User: What surface does this 72-residue minibinder cover on its target, the bacterial Activator of Hsp90 ATPase homologue 1/2-like C-terminal domain-containing protein?

Target: MTAASDKHGDKYGQIVGPTEVRFQRLLPGPVEMVWAFLTDSRKRGEWLASGPMDLKPGGKARLSFKHADLSPNKAPAPEKYRNLDAKGHESDHEIIQVEPPRLLAMTWPRNSEVTFELTPQGDHVLLTVTHRRLASRDDMIDVSGGWHSHLDILVERANGRVPPAFWTVFGDLEEEYDRRYPKG

Starting binder: MKEELLKILKKYGGEKLGGEEVVKQYFQNLESWLKYFSSEEHLNYLKKNPKNYPKEMIEMFEKLNKKYKESQ

Predicted structure:
């Protein structure tokens, strides 16, 4: 691991505009292997969601989320999320822009958008995830708990380690982001 | 230039460049992937991690990088 991965606070999301949050994580290279974690159904299913993805502008993607499948380690979902965890969730997306191996942008539920960007840094790749057109501070908190947890799992998978259970990472993250994000 | 990249991908892509499913993406967006695989950035990564790649493969990408620079 690099010294950057040990820095206090560097893995937390930040509000970077009135309707957008951003996460950054440093991953081992090469760039095309990190790109595969975004675009290949099986590898993406190891940390986020499986499903087909037609990698062209206007292309369709259908993502299938099952948080229990992201790790052999198991933890119960909080009551608020128990039904979601038990049933899983699928969502439909449209590819907005794709510039391999640097950029993938796509629509996200509730009229929002996500951009993944890959920036090489020597033997590592900086992944930047920007989620924008979020309607409220509450929506920013909601997605931040999820992104933080998924990205923690991605870091472990990309380093060849066994990740923790999603809900173990998730823990009190929504409370933590409520504390971190300005109210006004 | 595309023909040269395709030769490398056919020879090494299945194991060294992400596997057969990922290689399909390279063909679907060949221009963007040609730009990346011909880049100094990619070549430098290979040279910094030589134990992960056959020496012949690194040499083929070095030649591809030179041809790309000449075409710019």
């Amino acid at each position: 691991m690099t010294a950057a991965s040990d820095k206090h606070g560097d893995k937390y999301g930040q509000i970077v505009g009135p309707t957008e949050v951003r996460f950054q994580r440093l991953l081992p290279g090469p760039v095309e292997m990190v790109w595969a974690f975004l675009t290949d159904s099986r590898k993406r299913g190891e940390w986020l969601a499986s499903g087909p993805m037609d990698l062209k502008p206007g292309g369709k993607a259908r993502l299938s989320f099952k948080h229990a499948d992201l790790s052999p380690n198991k933890a119960p979902a909080p009551e608020k999320y128990r039904n979601l965890d038990a049933k899983g969730h699928e969502s439909d997306h449209e590819i907005i822009q794709v510039e391999p191996p640097r950029l993938l942008a796509m629509t996200w539920p509730r009229n929002s958008e996500v951009t993944f960007e890959l920036t090489p840094q020597g033997d590592h790749v900086l992944l930047t995830v920007t989620h924008r057109r979020l309607a409220s501070r509450d929506d920013m908190i909601d997605v931040s708990g999820g992104w933080h947890s998924h990205l923690d799992i991605l870091v472990e998978r990309a380093n060849g380690r066994v990740p923790p259970a999603f809900w173990t990472v998730f823990g009190d993250l929504e409370e933590e982001y409520d504390r971190r994000y300005p109210k006004g | 230039m595309k023909e040269e990249l395709l030769k490398i991908l056919k020879k090494y892509g299945g194991e060294k460049l992400g596997g057969e499913e990922v290689v399909k993406q390279y063909f679907q967006n060949l221009e963007s992937w040609l730009k990346y695989f011909s880049s100094e950035e990619h070549l430098n990564y290979l040279k910094k991690n030589p134990k992960n790649y056959p020496k012949e493969m690194i040499e083929m990408f070095e030649k591809l990088n030179k041809k790309y620079k000449e075409s710019q």

Reply: It covers a target helix bearing V31, E32, W35 and T39, nearby loops containing G29, P30, L55, P100, P101 and D123, and the strand residue R102. All structures and binding effects here are computed, not measured.

User: The first round is N65H, in binder helix 5, with no lasting target contact. Does it make a weaker binder?

Reply: No, a stronger one by prediction, so it becomes the reference, the best design so far and the base for further edits. H65 makes no lasting contact either, and binder S32 leaves target P100, so the contacts don't explain the gain.

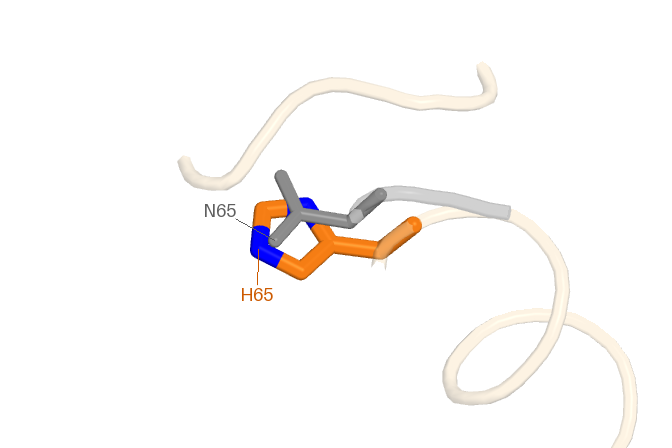
N65H, with the old side chain gray and the new orange; target residues, blue in close-ups, are too distant to appear. Dashes in these pictures mark polar contacts in a single prediction; some don't hold up in repeat predictions, and the text doesn't count them.

User: Binder L17 grazes target E32 and M33, Y36 meets target V31, E32 and P101, and Y45 meets target G29, P30 and D123. Can L17E, Y36V and Y45H together out-bind the reference?

Reply: No, the variant is predicted to fall far short, with no reliable placement. Shrinking two interface tyrosines may cost packing, but the edits' effects can't be separated.

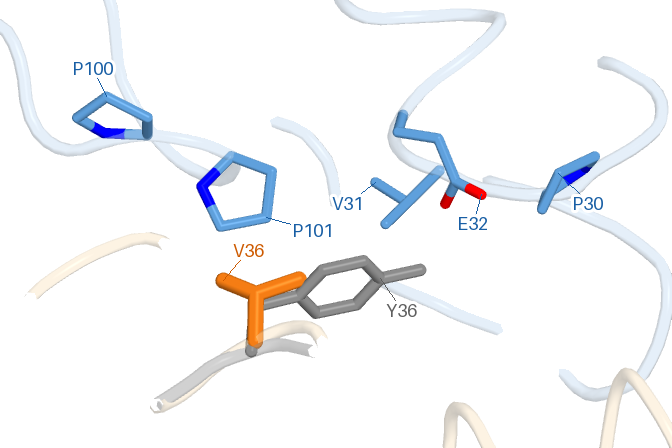
Y36V, overlaid on the reference pose, with target V31, E32 and P101.

User: V22, in binder helix 2, rests against target A36 and D40. Does V22A undermine what the reference does well?

Reply: No, predicted binding keeps pace, though a tie leaves the reference unchanged. Alanine gives up both contacts, suggesting they contribute little.

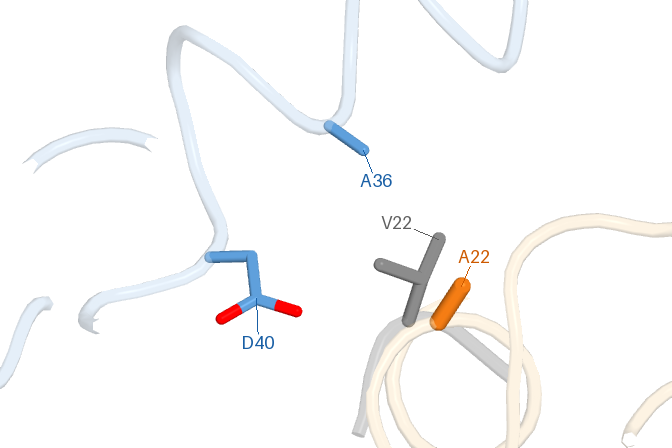
V22A with target A36 and D40.

User: What verdict would you give L30P, at the start of binder helix 3 and off the interface?

Reply: Favourable; predicted binding goes up, and the edit is kept. Proline stays off the target, but binder Q28 gains a hydrogen bond to target D54, while binder S32 and Y36 pick up target P100 and R102, respectively. Proline's rigid backbone may help position its neighbours.

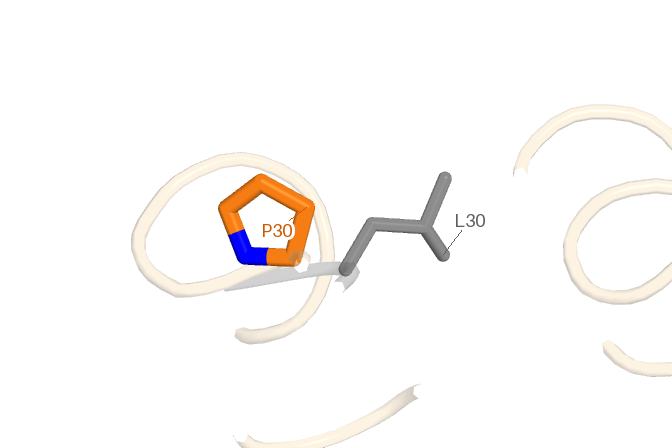
L30P, with no target residue nearby.

User: Binder S32 touches target P100, Y36 lies against target V31, E32, P101 and R102, and N49 hydrogen-bonds to target D123. Do S32Y, Y36H and N49E impair binding?

Reply: Yes, modelled binding is severely impaired. Y32 hydrogen-bonds to target P100's backbone, but H36 loses target V31 and R102, and E49 puts a negative charge beside target D123. Lost packing and repulsion could both contribute.

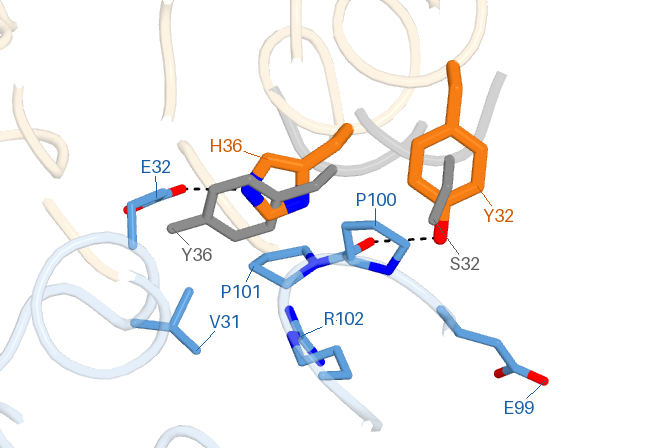
Y36H and S32Y with target V31, E32, P100 and P101.

User: Q25, in binder helix 2, hydrogen-bonds to target W35 and T39 and touches target L55. Does Q25H make a weaker binder?

Reply: No, predicted binding is about unchanged. Histidine loses the hydrogen bonds but sits against target T39 and L55. A new salt bridge from binder E20 to target R42 may help compensate.

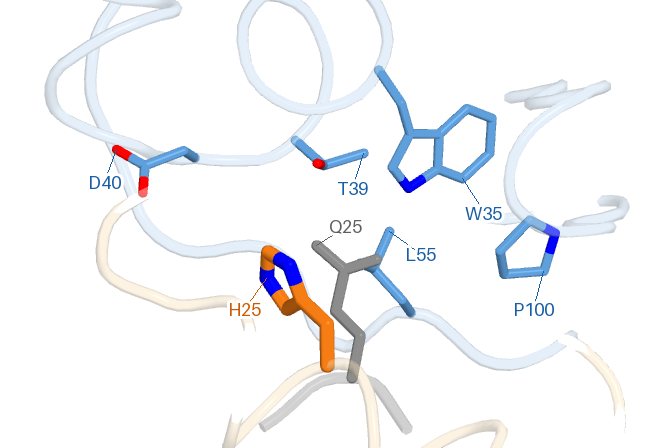
Q25H with target W35, T39 and L55.

User: Binder K7 is off the interface, E41 pairs with target R102, and Y45 covers target G29, P30 and D123. Can K7E, E41A and Y45R out-bind the reference?

Reply: No, they fall far short in the prediction, with no dependable pose. Altering two contacts on binder helix 4 may be responsible, though this round isolates neither.

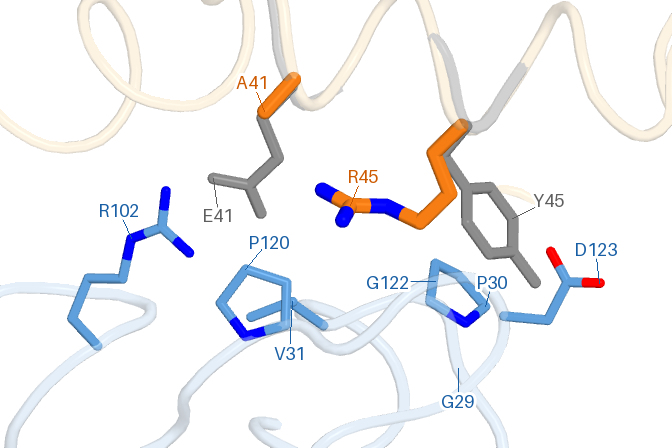
Y45R and E41A, overlaid on the reference pose, with target P30, R102 and D123.

User: Binder N29 hydrogen-bonds to target L55's backbone and touches target P100, F37 meets target E32, and Y53 brushes target P30. Do N29I, F37Y and Y53A undermine the reference?

Reply: Yes, they greatly undermine predicted binding. The binder's placement is uncertain, and any of the three could be the cause.

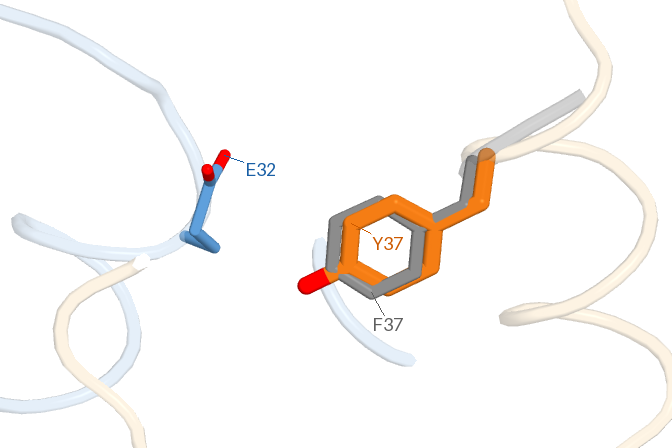
F37Y, overlaid on the reference pose, with target E32.

User: What verdict would you give N29I alone, in the binder loop facing target L55 and P100?

Reply: Unfavourable; predicted binding drops steeply, and no convincing pose emerges. Isoleucine's branched, nonpolar side chain cannot replace asparagine's hydrogen bond and may distort the turn. This edit could suffice to explain the previous round.

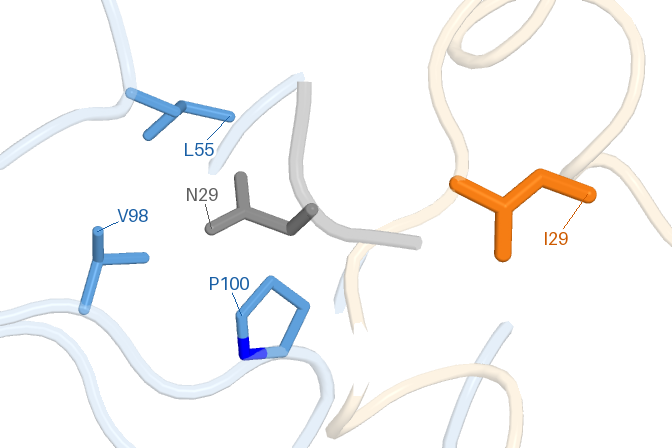
N29I, overlaid on the reference pose, with target L55, V98 and P100.

User: G14, in binder helix 1, has no regular target partner. Does G14A impair binding?

Reply: No, computed binding is left intact. Alanine also stays clear of the target, and its methyl group seems easily accommodated.

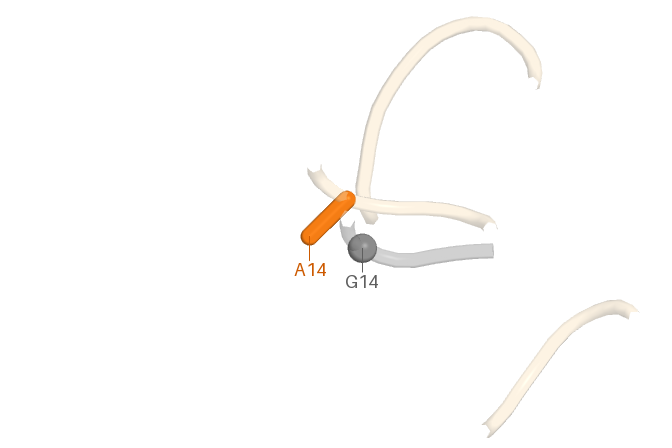
G14A, with no target residue nearby.

User: Binder Q28 and N49 hydrogen-bond to target D54 and D123, respectively, and S32 touches target P100. Do Q28G, S32F and N49H make a weaker binder?

Reply: Yes, a far weaker one by prediction, without a trustworthy pose. Glycine may loosen helix 2 and phenylalanine may crowd the target loop, but neither is tested alone.

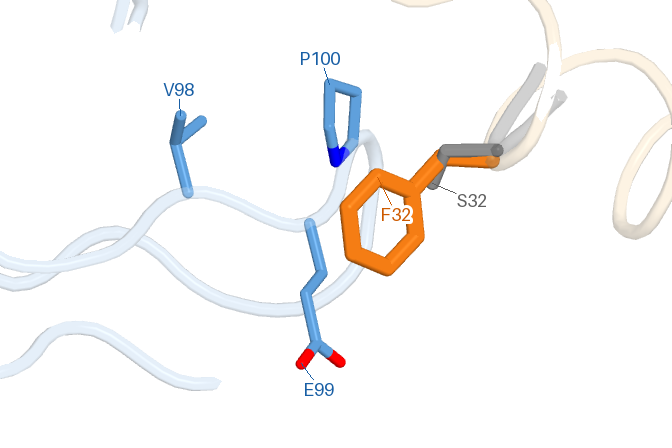
S32F, overlaid on the reference pose, with target V98, E99 and P100.

User: Binder K16 skims target E32, Q28 bonds to target D54, and N29 meets target L55 and P100. Can K16L, Q28V and N29I out-bind the reference?

Reply: No, the variant is expected to fall far short, and its placement is unresolved. N29I does similar damage alone, so this says little about the other two.

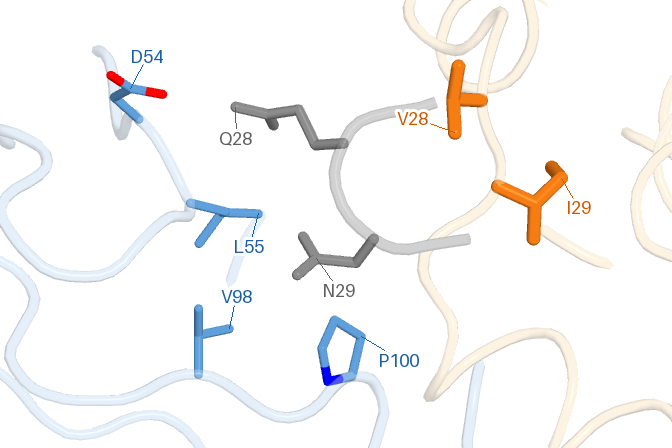
N29I and Q28V, overlaid on the reference pose, with target D54, L55 and P100.

User: E21, in binder helix 2, touches the similarly charged target D40. Does E21D undermine the reference?

Reply: No, it keeps pace in the prediction. The shorter aspartate loses the packing but leaves its charge near target D40, so any repulsion probably persists.

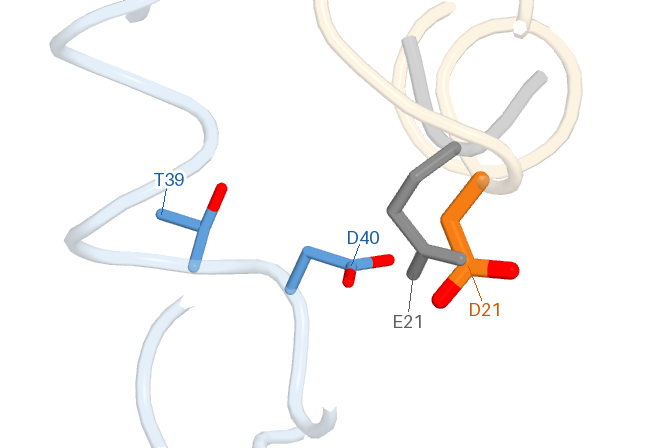
E21D with target T39 and D40.

User: K16, in binder helix 1, grazes target E32, while binder V22 and L46 now have no lasting target contact. What verdict would you give K16Y, V22L and L46I?

Reply: Favourable; predicted binding goes up, and all three enter the reference. Y16 still only grazes target E32, and L22 and I46 make no lasting contact. Binder K48 gains packing and a salt bridge with target D123, so the benefit may be indirect, and no single edit can take the credit.

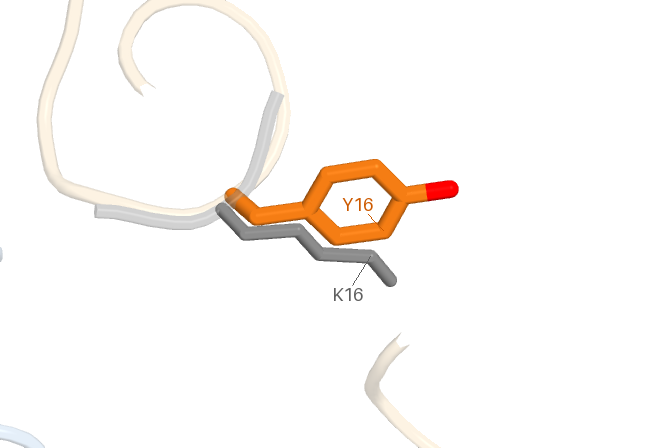
K16Y, with no target residue close enough to draw.

User: Y45, in binder helix 4, lies against target G29, P30 and D123, hydrogen-bonding to the glycine's backbone. Does Y45R alone impair binding?

Reply: Yes, predicted binding is badly impaired. Arginine keeps target P30 and forms a salt bridge with target E32, but loses target G29 and D123. The charge pair apparently cannot replace a ring fitted against these loops.

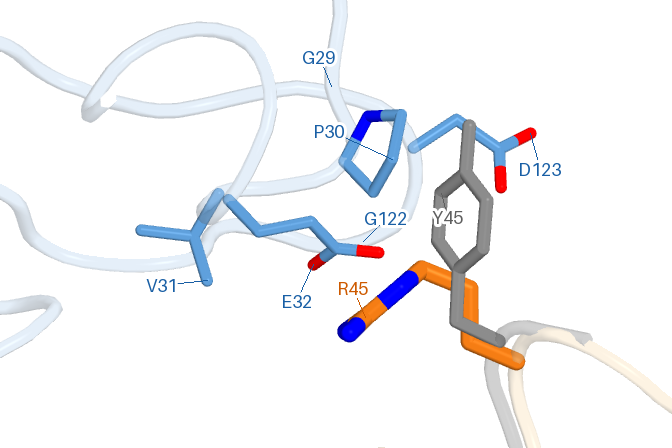
Y45R with target G29, P30, E32 and D123.

User: L9, in binder helix 1, is off the interface. Does L9A make a weaker binder?

Reply: No, modelled binding is about unchanged. Binder L22 settles against target E32, W35 and A36, while binder Q28 and N29 lose their hydrogen bonds to the target. These shifts may cancel out.

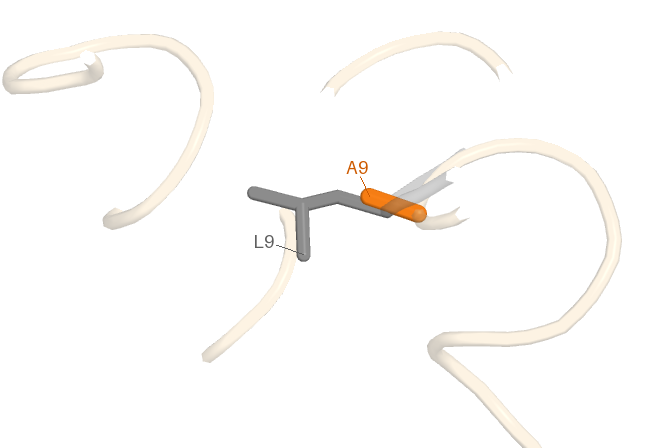
L9A, with no target residue nearby.

User: E41, in binder helix 4, forms a salt bridge with target R102 and touches target P120. Can E41L out-bind the reference?

Reply: No, it is predicted to tie. Leucine keeps the contact with target P120, suggesting that the salt bridge is dispensable or that nonpolar packing makes up for it.

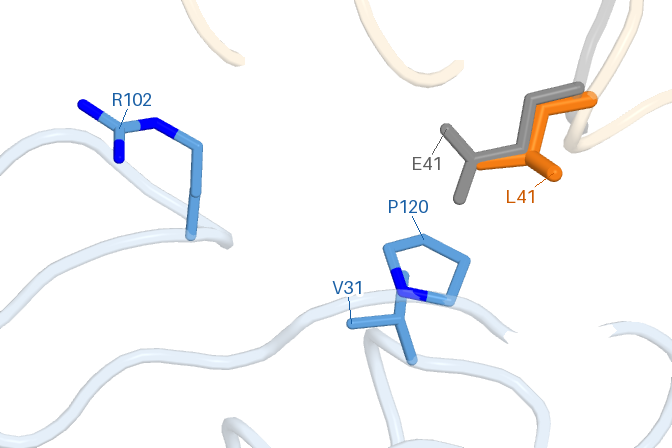
E41L with target V31, R102 and P120.

User: Y45F removes the binder hydroxyl that bonds to target G29's backbone. Does it undermine the reference?

Reply: No, predicted binding keeps pace. Phenylalanine still covers target G29, P30 and D123. Taken with Y45R, this suggests the ring matters more than the hydrogen bond.

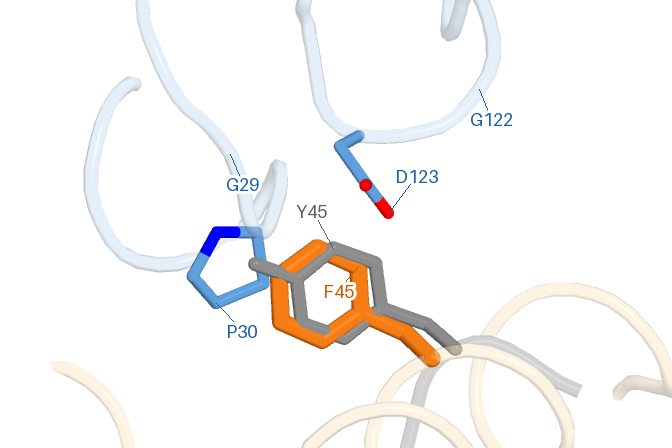
Y45F with target G29, P30 and D123.

User: Which design is best overall?

Reply: The one carrying K16Y, V22L, L30P, L46I and N65H, which is predicted to bind far better than the start, with a confidently modelled interface.

Final binder: MKEELLKILKKYGGEYLGGEELVKQYFQNPESWLKYFSSEEHLNYIKKNPKNYPKEMIEMFEKLHKKYKESQ

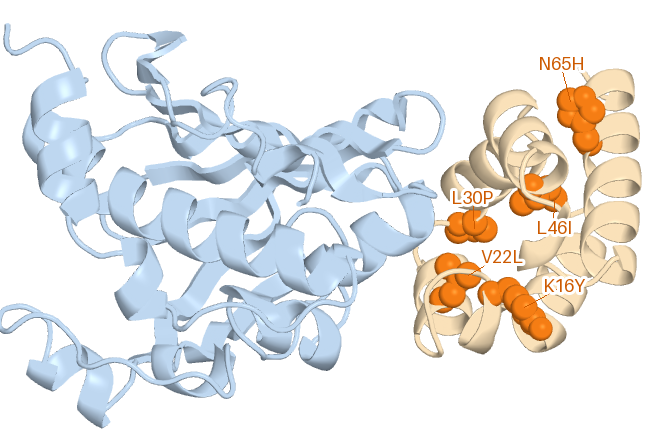
The final complex, with the target pale blue, the binder pale orange and side chains that differ from the start as orange spheres.

User: What does this target want from a binder?

Reply: The predictions most clearly favour tyrosine or phenylalanine at binder position 45, against target G29, P30 and D123, and asparagine at 29, beside target L55 and P100. Asparagine's shape may matter, since L9A loses that hydrogen bond and still ties.

Binder W33 and Y36 lay large rings across the patch around target E32 and P101, though W33 is never edited and Y36 never alone. Around them, binder Q25 bonds to target W35 and T39, binder Q28 to target D54, and the positive binder K48 pairs with target D123. Histidine is tolerated at binder position 25, and leucine at 41.

The predicted gains come from edits with little or no direct contact, including proline at the start of helix 3. The predictions therefore favour keeping the aromatic contacts and refining the framework behind them, while avoiding N29I, Y45R and, less certainly, a smaller residue at binder position 36 or an acid facing target D123.